# Shaping a nanobody against an XRE family regulator

The target, an XRE family transcriptional regulator from Selenomonadaceae (possibly one domain of it): MINVNKLKGKIVENGLSVADVAKAIGIGTASLYRKMNGKDETMYVKDAYAIGQLLHLTTEEMNAIFLPLISQI

The starting binder, a nanobody: QVQLQESGGGLVQPGGSLRLSCAASGSLDLVLLTGWYRQTPGNQRELVATIFLFLGIQYADSLKGRFTISRENAENTVYLQMNSLKPEDTAIYYCKYVEVDDDNELITYWGQGTQVTVSS

This is the structural model for those sequences.
Amino acid sequence: MINVNKLKGKIVENGLSVADVAKAIGIGTASLYRKMNGKDETMYVKDAYAIGQLLHLTTEEMNAIFLPLISQI
Amino acid sequence: QVQLQESGGGLVQPGGSLRLSCAASGSLDLVLLTGWYRQTPGNQRELVATIFLFLGIQYADSLKGRFTISRENAENTVYLQMNSLKPEDTAIYYCKYVEVDDDNELITYWGQGTQVTVSS
Repeated sequence: MINVNKLKGKIVENGLSVADVAKAIGIGTASLYRKMNGKDETMYVKDAYAIGQLLHLTTEEMNAIFLPLISQI
Repeated sequence: QVQLQESGGGLVQPGGSLRLSCAASGSLDLVLLTGWYRQTPGNQRELVATIFLFLGIQYADSLKGRFTISRENAENTVYLQMNSLKPEDTAIYYCKYVEVDDDNELITYWGQGTQVTVSS
């Protein structure tokens, strides 16, 4: 399970909405919500990478938000 | 069809240095991990150093300070600088790439290996 609260915080810091992020990475808003909440859909490594690039996340921030994805690899 | 080519191995005196290179031919998708492993006869491959997308660089504890991993993205090449070499570093060194595709599936590539021999 990713750190949803940290991710939402970074989205807000960038002046974006979840819908803005979903559009930027090429998926539906509902799909991004489902991926973020860890129900019914998996957050893919490429989704996490695209979000990180969009939000200009550092390696430390990527780790803090997306560390649980690493255990699935 | 990605192929990995290791180079830079050979025979060296104790205390010497070698720089290993591993070039990936072909197009890689998102590279999740790249790094170096080594193997002696009768043993499993052991970690030397990796660059991992979300965790950064990791070294085997016993090798910290002597070995440095680096990556040149423009040439899809990973390097291992090995300093202060000891006879126990004698092994076949393998490079590894792991890519992740659009279906979140991992594809692992190994090189054919390059021999490093540290002799007295």

The target site combines helix residues V45, K46, Y49, T59, M62, N63, F66, L69 and I70 with loop residues T42, M43, Y44 and I73. It is largely hydrophobic, with some polar groups and a positive charge at K46. The nanobody meets it with its three binding loops, CDR1, CDR2 and CDR3, and is numbered sequentially, not by an antibody scheme.

All structures and outcomes here come from a structure prediction model, and real binding may differ. Each mutant is built on and compared with the current lead, the best design so far. Substitutions are always in the binder.

## 1. What does N104M do in CDR3?

N104M is predicted to impair binding. In the starting design, N104 lies against target Y44 and hydrogen-bonds to the backbone of target V45. Methionine has no amide to make that bond, which may be why the mutant cannot be placed reliably on the target.

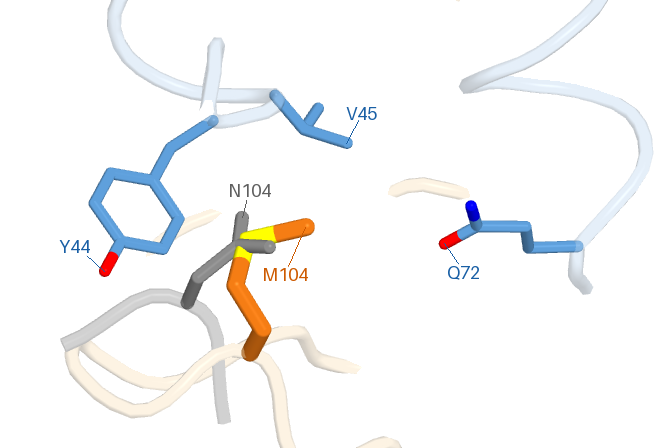
N104M beside target Y44, V45 and Q72, with the old side chain gray, the new one orange and target residues blue. Each close-up shows one of several predicted models, with close polar atoms joined by dashes; the text follows the consensus of the predictions, so the two can differ.

## 2. How do D29T and D102N fare together?

Predicted affinity decreases. D29 in CDR1 and D102 in CDR3 each form a salt bridge with target K46, and both replacements are neutral. The binding position becomes uncertain, perhaps because the charge pairing is gone, though neither substitution can be singled out.

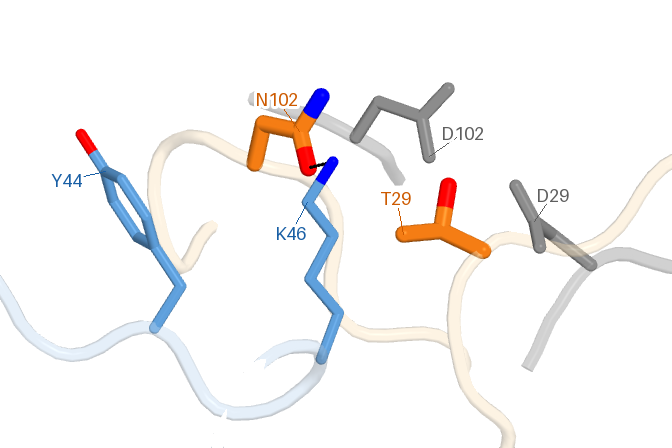
D102N and D29T with target Y44 and K46.

## 3. What follows from L30T with F54Q?

This mutant is predicted to bind more weakly. L30 in CDR1 rests on target K46 and Y49, while F54 in CDR2 covers target V45, A48, M62 and I70. More polar side chains probably suit these greasy surfaces less well, and no dependable complex emerges. The starting design remains the current lead.

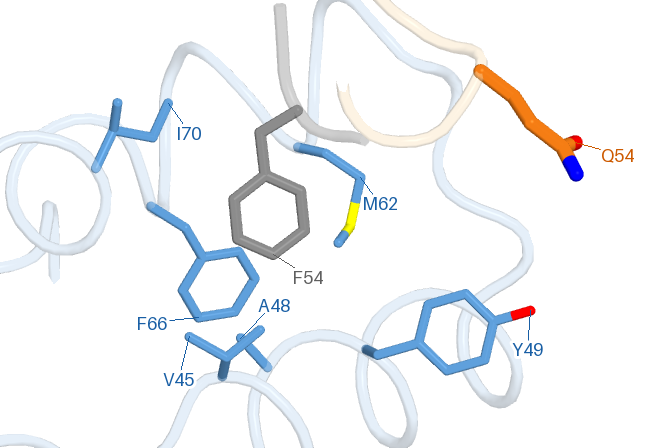
F54Q laid onto the earlier design's pose, with target V45, A48, Y49, M62, F66 and I70.

## 4. What happens with F54W and L106Y?

The pair is predicted to improve binding and becomes the current lead. W54 keeps target V45, M62 and I70, and trades A48 for Y49 and F66. In CDR3, Y106 touches target I73 as leucine did, and binder F52 now reaches I73 too. Larger rings may cover the hydrophobic surface better, but the gain belongs to the pair.

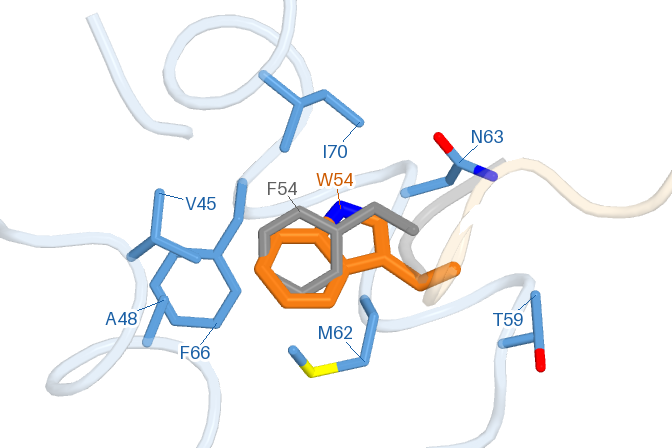
F54W among target V45, A48, T59, M62, N63, F66 and I70.

## 5. How does L55G affect CDR2?

Predicted affinity increases, and G55 is carried forward. L55 lay against target N63, L67 and I70, whereas glycine only grazes target T59. Binder W54 gains a hydrogen bond to N63 while leaving target V45 and Y49. Binder L30 picks up V45, and binder D29 loses its salt bridge to K46. Removing a side chain may give the neighbouring tryptophan room to settle.

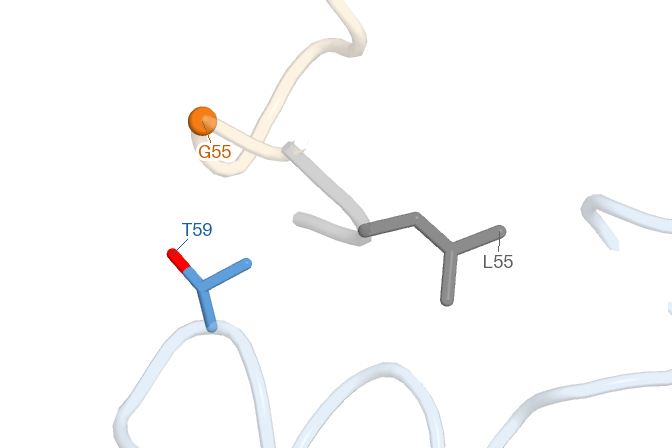
L55G near target T59, with the old binder laid onto the new pose.

## 6. What comes of L53F with Y106L?

Together they are predicted to impair binding severely. In the current lead, L53 in CDR2 leans on target Y49. Binder Y106 touches target V45 and I73 and hydrogen-bonds to the backbone of L69, which a leucine side chain cannot do. The mutant has no well-defined placement, and either substitution could be responsible.

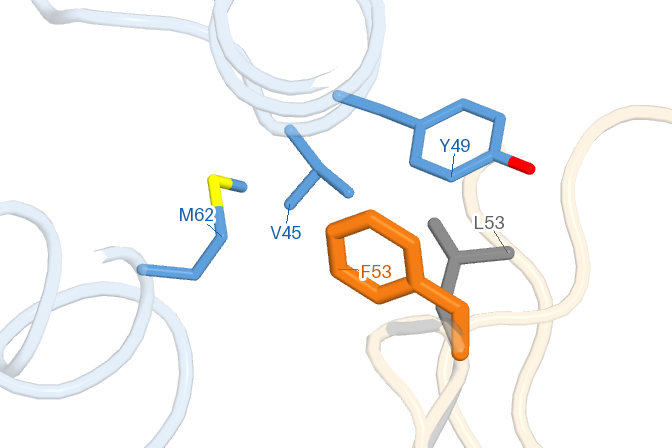
L53F laid onto the earlier design's pose, with target V45, Y49 and M62.

## 7. How do L30Q and F52I fare together?

The mutant is predicted to bind far more weakly. Binder L30 sits against target V45, K46 and Y49, and F52 in CDR2 against target I73. Glutamine brings a polar amide to the first patch, and isoleucine removes the ring from the second. The model cannot settle on a complex, and this pair alone does not show why.

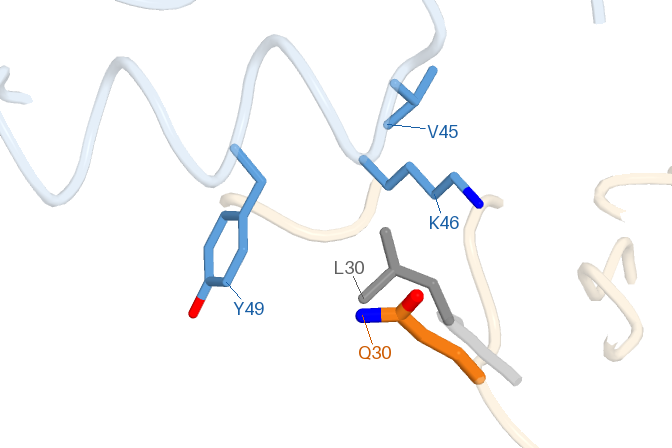
L30Q with target V45, K46 and Y49.

## 8. What does L53F do by itself?

Predicted affinity decreases sharply, even with binder Y106 retained. The contact between binder L53 and target Y49 gives way to an uncertain placement. A rigid ring may fit this spot poorly, and it could account for mutant 6 without any contribution from Y106L.

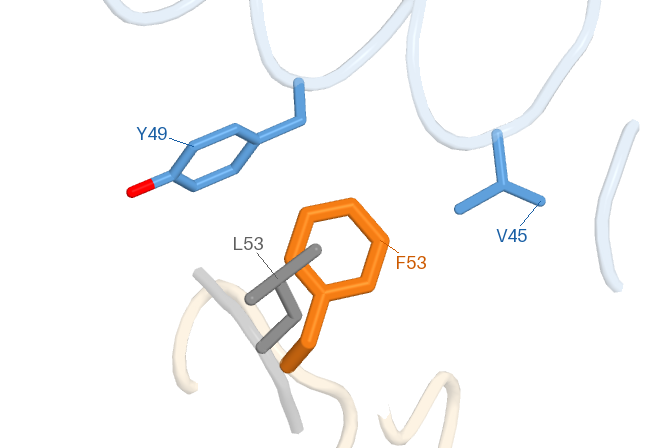
L53F beside target V45 and Y49.

## 9. What is the effect of V100W in CDR3?

V100W is predicted to impair binding greatly. The small binder valine nestles against target V45. Tryptophan is also hydrophobic but much larger, so crowding is a plausible reason that no reliable binding position is found.

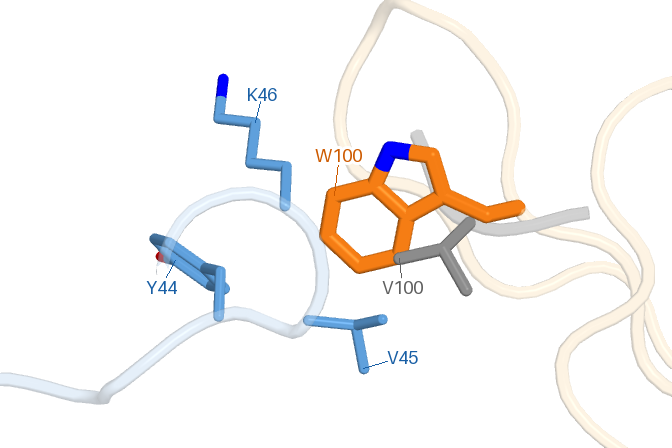
V100W with target Y44, V45 and K46.

## 10. What does F52Y change?

The tyrosine mutant is predicted to bind more weakly. Binder F52 touches target I73, but Y52 makes no lasting contact, and binder Y106 loses its hydrogen bond to the target L69 backbone. The added hydroxyl may be hard to accommodate beside a nonpolar surface.

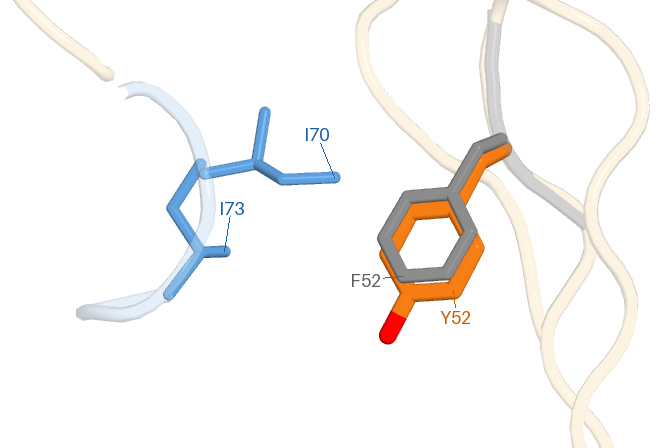
F52Y near target I70 and I73.

## 11. How does L53M fare?

A large decrease in affinity is predicted. Methionine is hydrophobic and close to leucine in size, yet the binder, which had L53 against target Y49, can no longer be positioned with confidence. Alongside L53F, this suggests that leucine's branched shape matters here.

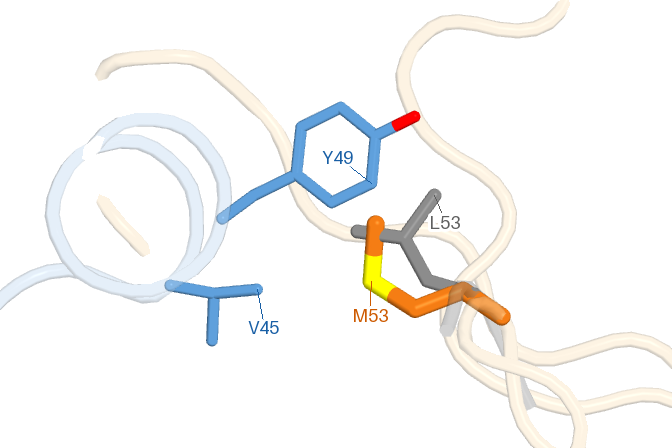
L53M beside target V45 and Y49.

## 12. What happens with W54F?

W54F is predicted to impair binding. Binder W54 touches target M62 and I70 and hydrogen-bonds to target N63 and, through its own backbone, to T59. F54 keeps only M62. The binder's L30 also leaves target V45 and its Y106 loses the bond to L69, although the D29 salt bridge to K46 returns. Tryptophan's broad ring and NH group seem to help seat the whole interface.

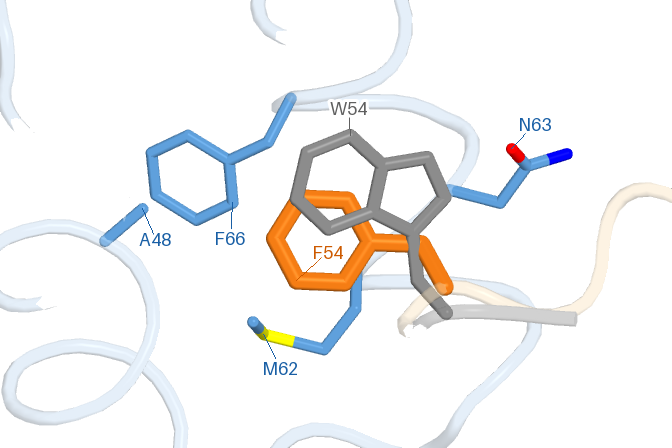
W54F with target A48, M62, N63 and F66, the old binder laid onto the new pose.

## 13. What does F52I do by itself?

Predicted affinity increases greatly, and this mutant becomes the current lead. Binder position 52 switches from target I73 to I70. Binder L32 also gains I70, binder V98 reaches I73, and W54 regains target Y49. A compact, branched side chain appears to let the surfaces fit more closely than either aromatic residue did. This points to L30Q as the likely problem in mutant 7.

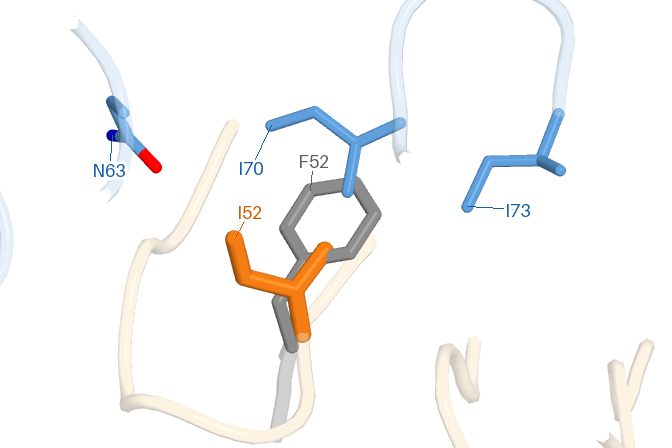
F52I with target N63, I70 and I73.

## 14. What follows from L53R with N104L?

The combination is predicted to bind much more weakly and yields no trustworthy complex. Arginine puts a charge where binder L53 meets target Y49. Leucine removes the amide with which binder N104, beside target Y44, bonds to the V45 backbone. Both positions have already proved sensitive, so either or both may contribute.

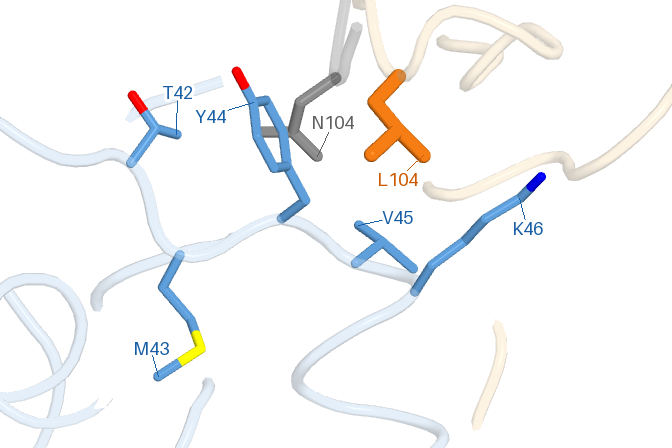
N104L with target T42, M43, Y44, V45 and K46.

## 15. How do G55A and N104D fare together?

They are predicted to impair binding heavily. Binder A55 touches target I70, and D104 keeps asparagine's contacts with target Y44 and the V45 backbone. However, binder L30 and L32 leave V45, and W54 loses its backbone bond to target T59. Added contacts, including the D29 salt bridge to target K46, evidently do not compensate. The methyl group may displace CDR2, but the new charge could also matter.

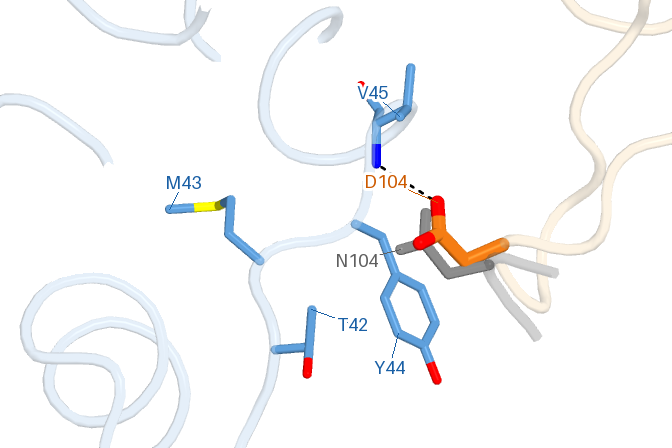
N104D with target T42, M43, Y44 and V45.

## 16. What does W54F do with I52 in place?

Predicted affinity decreases steeply. Binder F54 keeps target M62 and I70 and adds A48 and F66, but loses Y49 and T59. It now bonds to target N63 through its backbone instead of its side chain. Binder L30 and L32 leave target V45 and binder V98 leaves I73, while the D29 salt bridge reappears. As in mutant 12, the smaller ring seems to seat the binder less favorably.

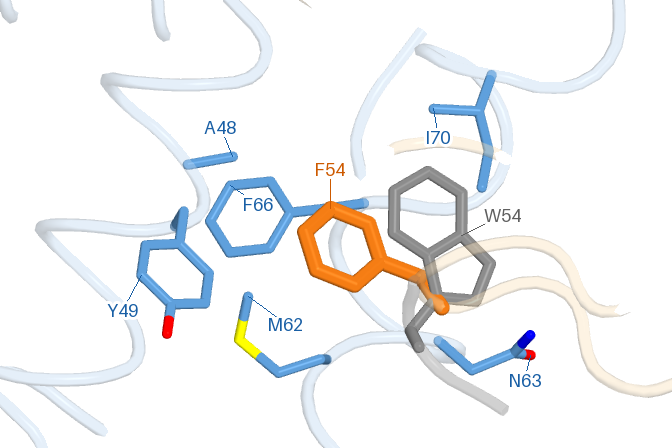
W54F with target A48, Y49, M62, N63, F66 and I70, the old binder laid onto the new pose.

## What the target wants from a binder

The best design is mutant 13, which carries F52I, F54W, L55G and L106Y. It is predicted to bind far more tightly than the starting nanobody, with a confidently modelled interface.

Its sequence: QVQLQESGGGLVQPGGSLRLSCAASGSLDLVLLTGWYRQTPGNQRELVATIILWGGIQYADSLKGRFTISRENAENTVYLQMNSLKPEDTAIYYCKYVEVDDDNEYITYWGQGTQVTVSS

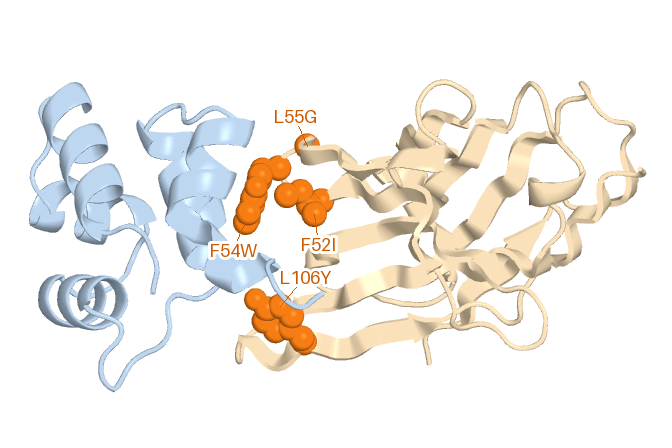
The final complex, with the target pale blue, the binder pale orange and side chains that differ from the start as orange spheres.

The predictions favor a closely fitted hydrophobic surface held by well-placed hydrogen bonds. In CDR2, that means tryptophan at 54, spanning target Y49, T59, M62 and I70 and bonding to T59 and N63. Beside it, they favor isoleucine at 52 against target I70, leucine at 53 against target Y49, and glycine at 55.

In CDR1, binder L30 covers target V45 and K46, with L32 and L33 extending the nonpolar surface to I73. In CDR3, the favored arrangement has small valines at 98 and 100 against target I73 and V45, and asparagine at 104 bonding to the V45 backbone. Binder Y106 touches V45 and I73 and bonds to the L69 backbone, though its benefit is never isolated.

The predictions argue against aromatic rings at binder positions 52, 53 and 100, methionine at 53, phenylalanine at 54, polar residues at 30 and hydrophobic ones at 104. Nor is a salt bridge enough by itself: the one from binder D29 to target K46 is absent from the best design and returns only in mutants predicted to bind more weakly.